The starting design was an 88-residue minibinder modelled against an HTH arsR-type domain-containing protein from Candidatus Micrarchaeota. All structures and binding outcomes described here were computed rather than measured.

Target sequence: MRRRSIIVIRRIETPVERDPDSYVQWLCECLGFGRDELATQIFKDLLKANYKGRHPSSTELCKGRDVTRAAVIYHLNRFIDRGLVERRGRSYSLRDTTLTSTIEEIEEDMLRYFKKFKEIARKVDTEHNIPVE

Starting binder sequence: GLEELKQEAIKVMEAKAKAGGENAEFEQPIVNALKANDLFLGAMLLQALAQDGRDTGKAEPDVEKLIKAFLKEYFIWAEKNDAPTFSQ

Computed backbone of the complex, before any changes:
Amino acid sequence: MRRRSIIVIRRIETPVERDPDSYVQWLCECLGFGRDELATQIFKDLLKANYKGRHPSSTELCKGRDVTRAAVIYHLNRFIDRGLVERRGRSYSLRDTTLTSTIEEIEEDMLRYFKKFKEIARKVDTEHNIPVE
Amino acid sequence: GLEELKQEAIKVMEAKAKAGGENAEFEQPIVNALKANDLFLGAMLLQALAQDGRDTGKAEPDVEKLIKAFLKEYFIWAEKNDAPTFSQ
């Protein structure tokens, strides 16, 4: 079975700050990127470009930053694996046209996963002779 | 198999990292991950190196071939062992 994680859940505290940078940082943490400042910065740069109608390459995301090409590509691949980002040729973009719609698509993925989890849980209960619904 | 490809990747990447080229930032972390038997991280970094080669037009054919072979065996092994995988 292939294992994918969209969210690394520990304990999610409600954010107290209300500025855009705090919201993006909080979202990245909840989606499993931790307090990785570089990951958050790359994601912010991608969002900014996408909202201006641009779909940057990994090389373009390196420009003007003290970052390595390895770090940028590594984090972009993590975003793709988590369902946040898509790659088309050499260009990177949000999975959907907005961050909100991208999160809605991730929600649909999560609902599908939990449907599967419940199915497996019923099989485990059945194997232990526990009545299932 | 995967173990042989792991050892070959370590050997090739370590030699290239010591040469001090522009790809040392990929090669050294790959060596470190594979020596620690962190096959998932090693595979992801190998994929990142291959992507960079395609993005820049500077892909080395022998390196691309090694990466492709390693990733093929990694995904086969990961499927059989229910180990983590990732999107290409």
């Amino acid at each position: 079975m292939r294992r994918r994680s969209i969210i690394v859940i520990r304990r999610i505290e409600t954010p107290v700050e209300r500025d855009p940078d705090s919201y993006v940082q909080w979202l990245c943490e909840c989606l499993g990127f931790g307090r990785d400042e570089l990951a958050t910065q790359i994601f912010k740069d991608l969002l900014k470009a996408n909202y201006k109608g641009r779909h940057p390459s990994s090389t373009e995301l390196c420009k003007g930053r003290d970052v390595t090409r390895a770090a940028v590509i590594y984090h972009l691949n993590r975003f793709i694996d988590r369902g946040l980002v898509e790659r088309r040729g050499r260009s990177y973009s949000l999975r959907d046209t907005t961050l909100t719609s991208t999160i809605e698509e991730i929600e649909e993925d999560m609902l599908r996963y939990f449907k599967k989890f419940k199915e497996i849980a019923r099989k485990v209960d059945t194997e232990h002779n526990i009545p299932v619904e | 198999g995967l173990e042989e490809l792991k050892q070959e990747a370590i050997k090739v990447m370590e030699a290239k990292a010591k040469a001090g080229g522009e790809n040392a930032e990929f090669e050294q972390p790959i060596v470190n991950a594979l020596k620690a038997n962190d096959l998932f991280l090693g595979a992801m970094l190998l994929q990142a190196l291959a992507q960079d080669g395609r993005d820049t037009g500077k892909a080395e054919p022998d390196v691309e071939k090694l990466i492709k072979a390693f990733l093929k065996e990694y995904f086969i092994w990961a499927e059989k062992n229910d180990a983590p995988t990732f999107s290409q």

The binder's third helix lay along a target helix. Binder Leu41 and Met44 rested against target Tyr74, while Ala48, Gln51 and Asp52 gathered around target Ile73. Asp52 also formed a salt bridge with target Arg69. Binder Glu25 and Phe26, in helix 2, covered target Thr68 to Ala70.

## Design 1: P84G

Binder Pro84, in the C-terminal tail, had no steady target contact. The predicted outcome of P84G was a loss of target engagement, and no reliable pose emerged. Glycine may have loosened the tail, but the contacts offered no explanation.

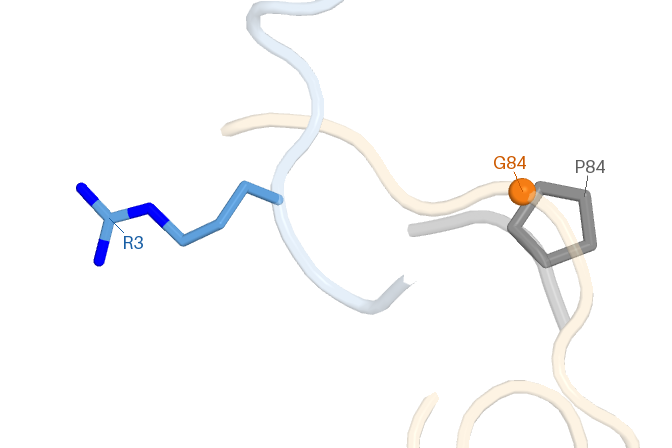
P84G near target Arg3, with the old side chain in gray, the new residue in orange and the target in blue. These views use one predicted model apiece and draw its polar contacts as dashes; only those that persist from model to model count as bonds in the text.

## Design 2: E25V

Binder Glu25 lay against target Thr68 and hydrogen-bonded to the backbone of Arg69 and Ala70. With E25V, the binder was predicted to bind more weakly than the parent. Its placement was uncertain, possibly because a valine side chain cannot accept those bonds.

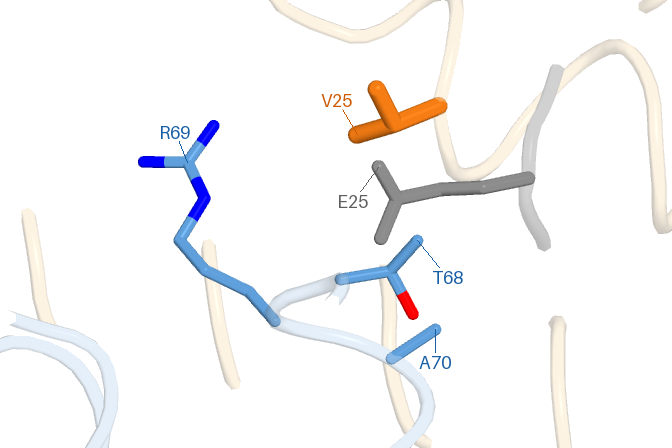
E25V beside target Thr68, Arg69 and Ala70.

## Design 3: L45Q+Q51M+D55A

In binder helix 3, Leu45 grazed target Tyr74, Gln51 met Ile73 and hydrogen-bonded to Asn77, and Asp55 bonded to Ser58 and Arg90. The combination was flagged for a predicted affinity loss and gave no dependable pose. Removing polar groups at 51 and 55 may have contributed, but no mutation was isolated.

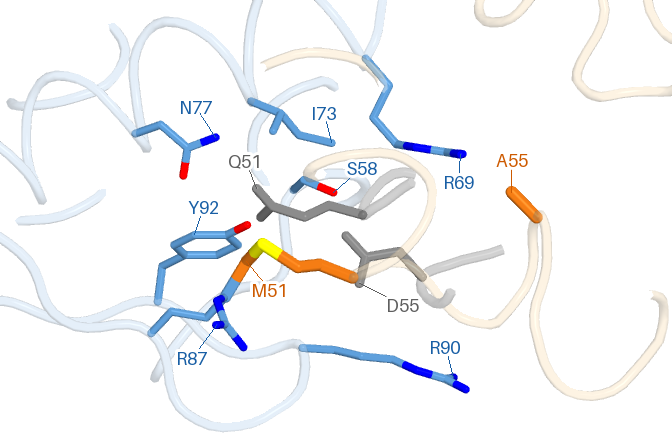
Q51M and D55A with target residues including Ser58, Ile73, Asn77 and Arg90.

## Design 4: Q51E+T56D+F86D

Acidic residues replaced binder Gln51, the partner of target Asn77, along with Thr56 and Phe86, which brushed target Arg90 and Asp81, respectively. Predicted binding was impaired, and the pose was unresolved. Burying a charge beside target Ile73, or placing one near Asp81, could have been unfavorable.

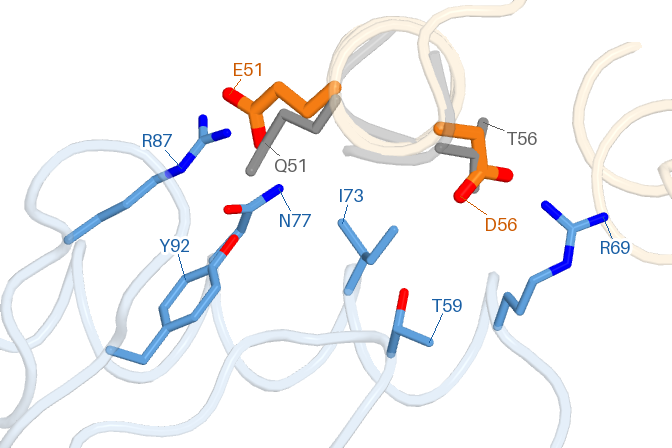
Q51E and T56D laid onto the parent's pose, near target Arg69, Ile73, Asn77 and Arg87.

## Design 5: E22G

Binder Glu22, in a loop, hydrogen-bonded through its backbone to target Arg69. The computed outcome of E22G was a loss of engagement, with no trustworthy pose. Glycine retains the backbone groups, so added flexibility was one possible cause.

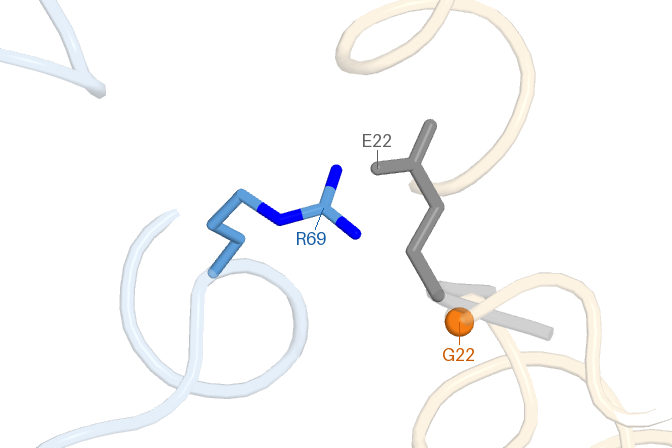
E22G laid onto the parent's pose, beside target Arg69.

## Design 6: F26Y+Q51M+D82E

Binder Phe26 rested on target Arg69 and Ala70, Gln51 engaged Ile73 and Asn77, and Asp82 in the tail skimmed Met1. This design was predicted to bind more weakly than the parent and could not be placed reliably. It shared the loss of the Gln51 amide with designs 3 and 4, although always alongside other changes.

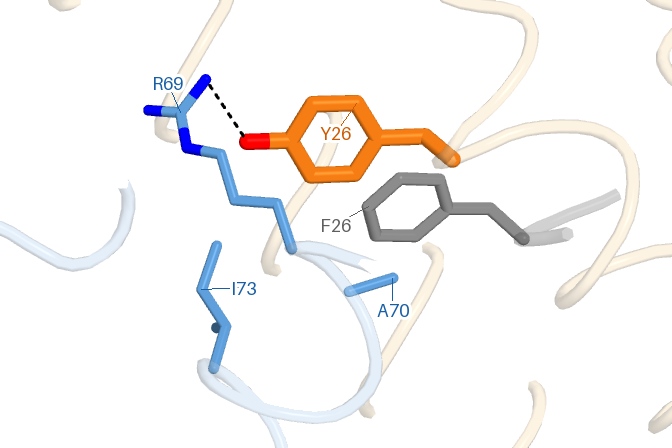
F26Y beside target Arg69, Ala70 and Ile73.

## Design 7: F26W

F26W enlarged the binder ring lying against target Arg69 and Ala70. It was flagged for a predicted drop in affinity. No firm pose resulted, and the indole may have been too bulky so close to the target helix.

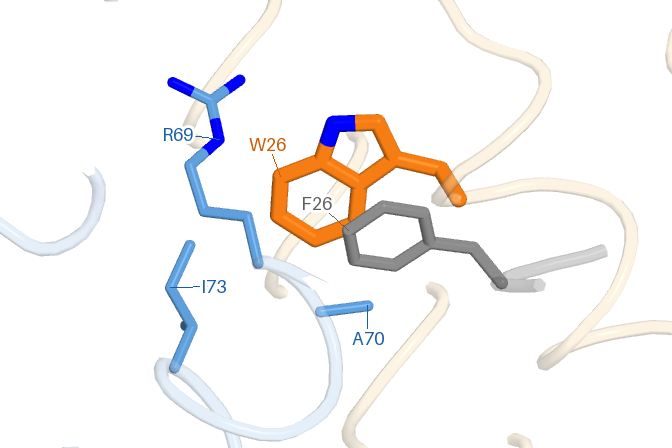
F26W beside target Arg69, Ala70 and Ile73.

## Design 8: F26L

F26L replaced the same ring with a smaller, branched side chain. Modelled binding was impaired, and the placement was doubtful. Together with F26W, this suggested that the site suited phenylalanine's size and flat shape, beyond its hydrophobicity.

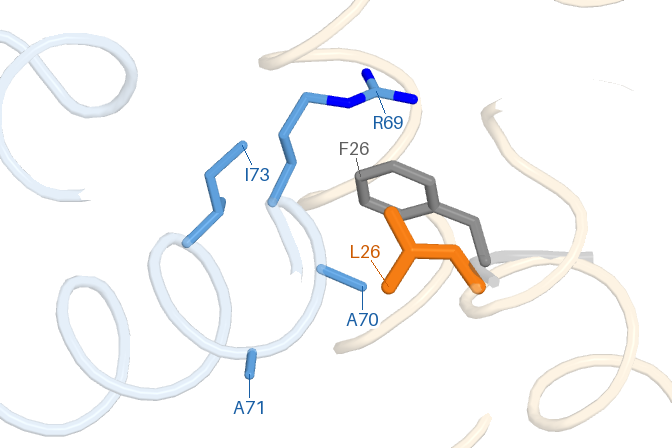
F26L laid onto the parent's pose, near target Arg69, Ala70, Ala71 and Ile73.

## Design 9: M13F

Binder Met13, in helix 1, made no persistent target contact. The predicted outcome of M13F was a large improvement in engagement, and this design became the parent.

Phe13 also stayed off the target, but the pose shifted. Binder Phe26 gained packing against target Thr68 and Ala71, while binder Glu22, Asn23 and Glu25 lost their hydrogen bonds to Arg69. Glu25 also came near the like-charged target Asp66. The new ring probably acted indirectly, perhaps by altering how the binder's helices fitted together.

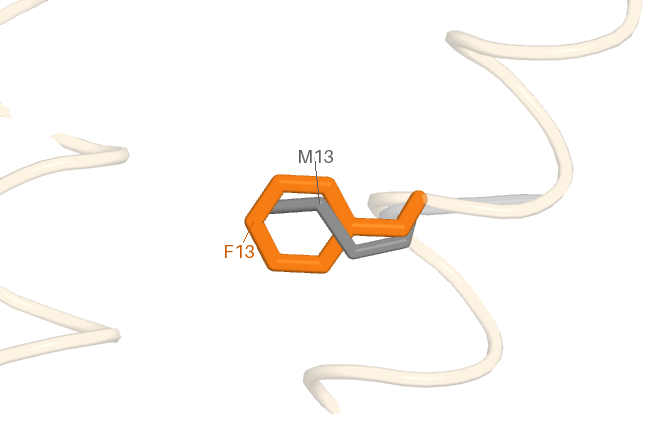
M13F with the old binder laid onto the new pose and no target residue close enough to draw.

## Design 10: E79D

E79D shortened a side chain in binder helix 4 that grazed target Met1. This binder was predicted to bind far more weakly than the parent. Asp79 only brushed target Arg2, and such marginal contacts did not explain the loss.

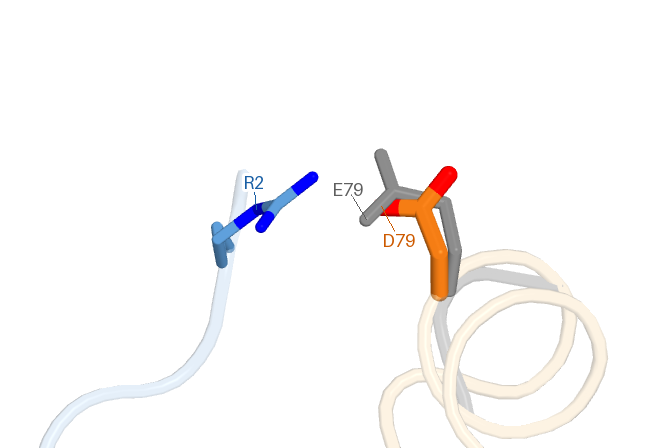
E79D near target Arg2, with the old binder laid onto the new pose.

## Design 11: D52P+D55N+D82P

Binder Asp52 formed a salt bridge with target Arg69 and touched Ala70 and Ile73. Asp55 paired with target Arg87 and Arg90, while Asp82 had no steady partner. The combination was flagged for a large predicted affinity loss and lacked a credible pose. Removing acids facing the arginines and putting proline into helix 3 were both plausible causes.

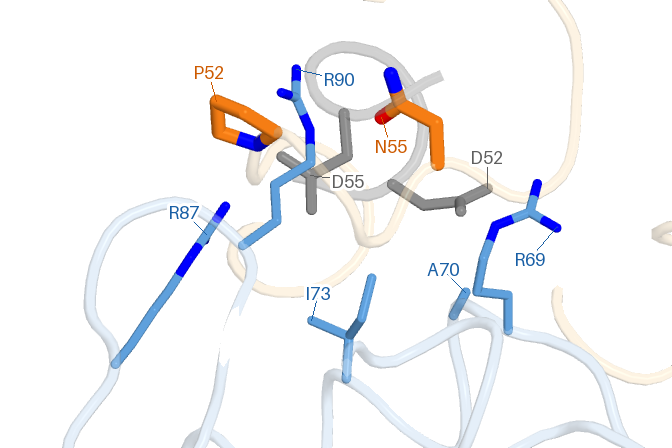
D52P and D55N laid onto the parent's pose, near target Arg69, Arg87 and Arg90.

## Design 12: T85S

Binder Thr85, in the tail, hydrogen-bonded to the backbone of target Arg2 and Arg3. Predicted binding under T85S was severely impaired, and the pose was unresolved. Serine keeps the hydroxyl, so threonine's methyl group may have helped orient the tail.

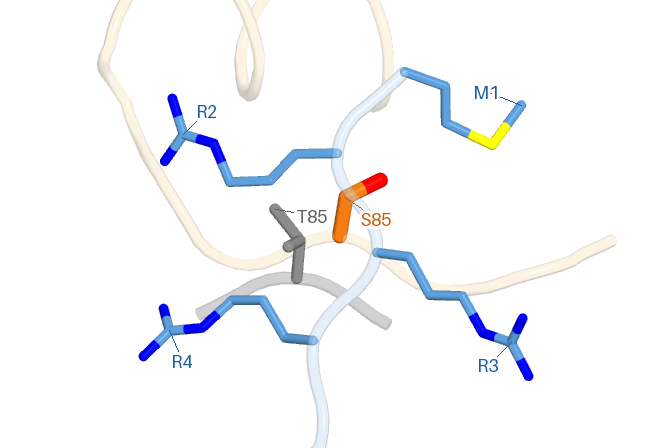
T85S beside target Met1, Arg2, Arg3 and Arg4.

## Design 13: L41F+P84S+T85Y

Binder Leu41 touched target Tyr74, Pro84 had no regular partner, and Thr85 bonded to the target's N-terminal backbone. The computed outcome was a loss of engagement. Phe41 still met Tyr74 and Ser84 grazed target Arg3, but Tyr85 made no lasting contact. Binder Gln51 lost its bond to target Asn77, and binder Lys58 approached the like-charged Arg69. The missing hydrogen bonds may have mattered, though no single mutation could be blamed.

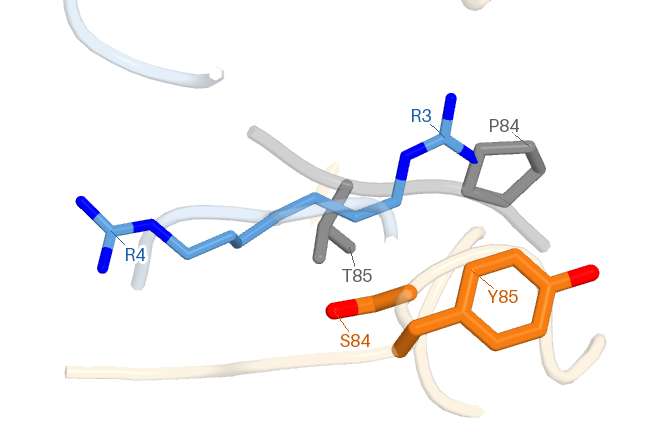
T85Y and P84S near target Arg3 and Arg4, with the old binder laid onto the new pose.

## Design 14: E25S+M44Q+D55E

Binder Glu25 bonded to the backbone of target Thr68 but sat near Asp66. Met44 lay on target Tyr74, and Asp55 paired with Arg87 and Arg90. This design was predicted to bind more strongly than the parent and replaced it.

Ser25 only skimmed Thr68, while Gln44 kept Tyr74 and reached target Arg78. Glu55 formed its salt bridge with target Arg69 and retained packing and a backbone hydrogen bond with Arg90. Binder Gln51 and Asp52 lost packing against Arg87 and Ile73, respectively. Reduced repulsion, a polar neighbor for Arg78 and glutamate's longer reach could each have helped.

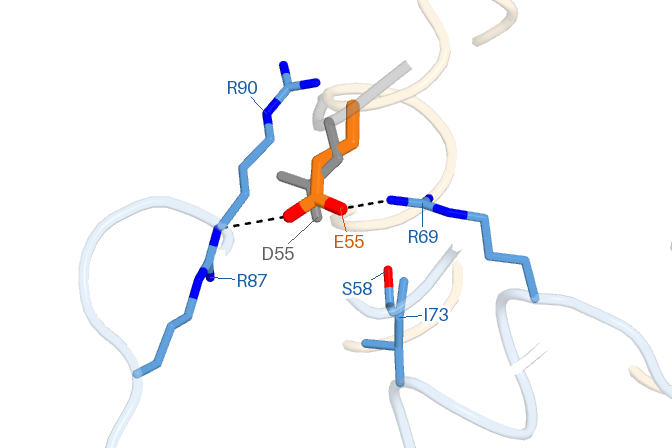
D55E among target Ser58, Arg69, Ile73, Arg87 and Arg90.

## Design 15: Q44M+E55D+D62E

Two reversions removed binder Gln44, against target Tyr74 and Arg78, and Glu55, against Arg69 and Arg90. Asp62, in binder helix 4, had no stable target contact. The set was flagged for a large predicted affinity loss and gave no reliable pose. Undoing the recently gained contacts may have contributed, but an effect of D62E could not be excluded.

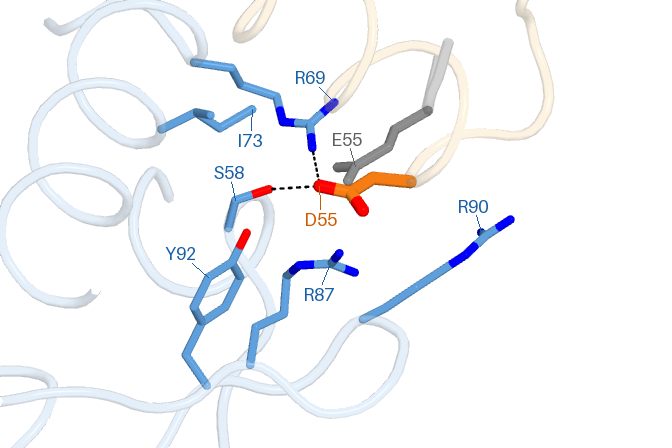
E55D with target residues including Arg69, Arg87 and Arg90.

## Design 16: Q47L

Binder Gln47, in helix 3, hydrogen-bonded to target Asn77. Modelled binding under Q47L was impaired. Leu47 made only glancing contact with Asn77, and binder Gln44 lost its packing against Arg78. This polar patch appeared to favor a hydrogen-bonding partner over a hydrocarbon.

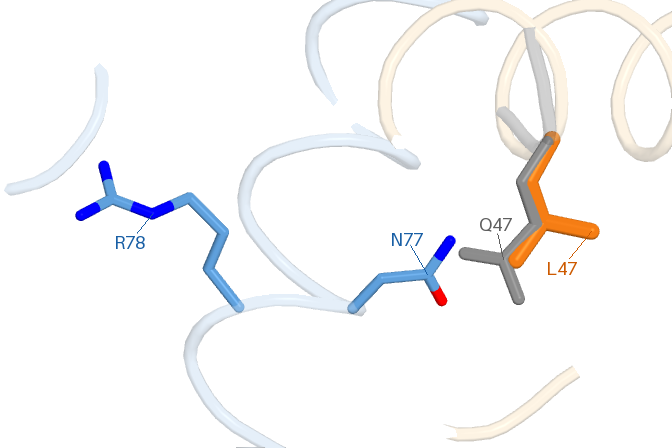
Q47L beside target Asn77 and Arg78.

## Design 17: L41F+E55D+T56S

Binder Leu41 met target Tyr74, Glu55 spanned Arg69 and Arg90, and Thr56 leaned on Arg69. The predicted outcome was essentially no change in engagement, and the parent was kept.

Phe41 stayed on Tyr74, Asp55 formed a salt bridge with Arg90, and Ser56 just reached Arg69. Binder Asp52 regained contact with target Ile73. Exchanging one arginine partner for another may have balanced out, which suggested that E55D alone did not account for design 15.

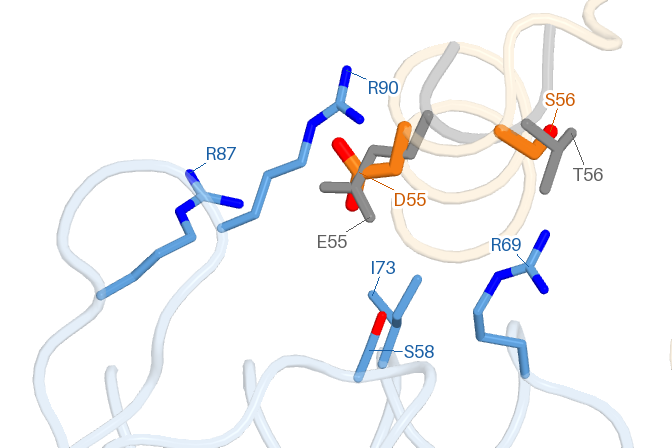
E55D and T56S with target residues including Arg69, Ile73 and Arg90.

## Design 18: F26Y+Q51A+E79K

Binder Phe26 nestled among target Thr68, Ala70, Ala71 and Tyr74. Gln51 touched target Ile73 and bonded to Asn77 and Tyr92, while Glu79 had no consistent contact. This binder was predicted to bind far more weakly than the parent, and its placement was uncertain. A crowded hydroxyl at 26 or the missing amide at 51 could have been responsible, as could the charge reversal at the previously sensitive position 79.

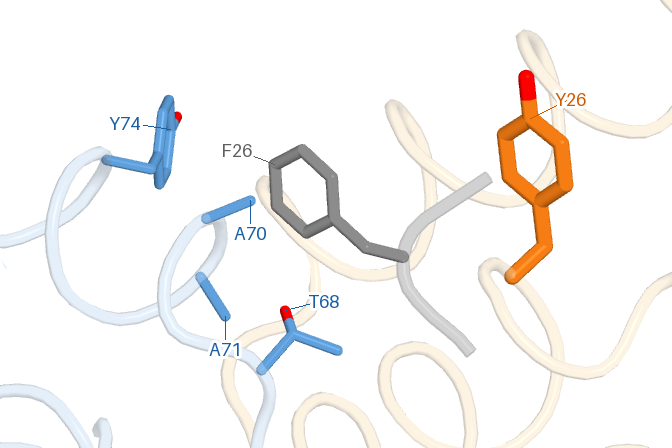
F26Y among target Thr68, Ala70, Ala71 and Tyr74.

## The final design and the target's preferences

Design 14 was the best overall. It carried M13F+E25S+M44Q+D55E, had a confidently modelled interface, and was predicted to bind far better than the starting design.

Final binder sequence: GLEELKQEAIKVFEAKAKAGGENASFEQPIVNALKANDLFLGAQLLQALAQDGRETGKAEPDVEKLIKAFLKEYFIWAEKNDAPTFSQ

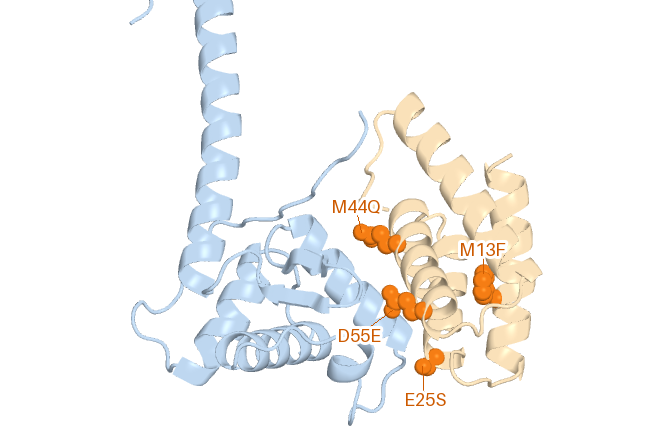
The final complex, with the target in pale blue, the binder in pale orange and side chains that differ from the start as orange spheres.

The predictions favored a hydrophobic center, with binder Phe26, Leu41, Leu45 and Ala48 covering the target surface around Ala70, Ile73 and Tyr74. Phenylalanine fared best at 26. Around this center they favored polar partners: glutamines at 47 and 51 for target Asn77, with Gln51 also reaching Tyr92, and acids at 52 and 55 facing the Arg69 and Arg90 patch. Binder Ser25 and Gln44 were supported only together with Glu55, whereas Phe13 helped on its own without steady target contact. In the tail, binder Asp82 paired with target Arg4.

The predictions disfavored leucine or tryptophan at 26, leucine at 47, valine at 25 and glycine at 22 or 84. They also went against every combination that replaced Gln51 or removed the charge at 55. Even the conservative E79D and T85S caused large predicted losses, so residues outside the main interface could not be assumed free to vary.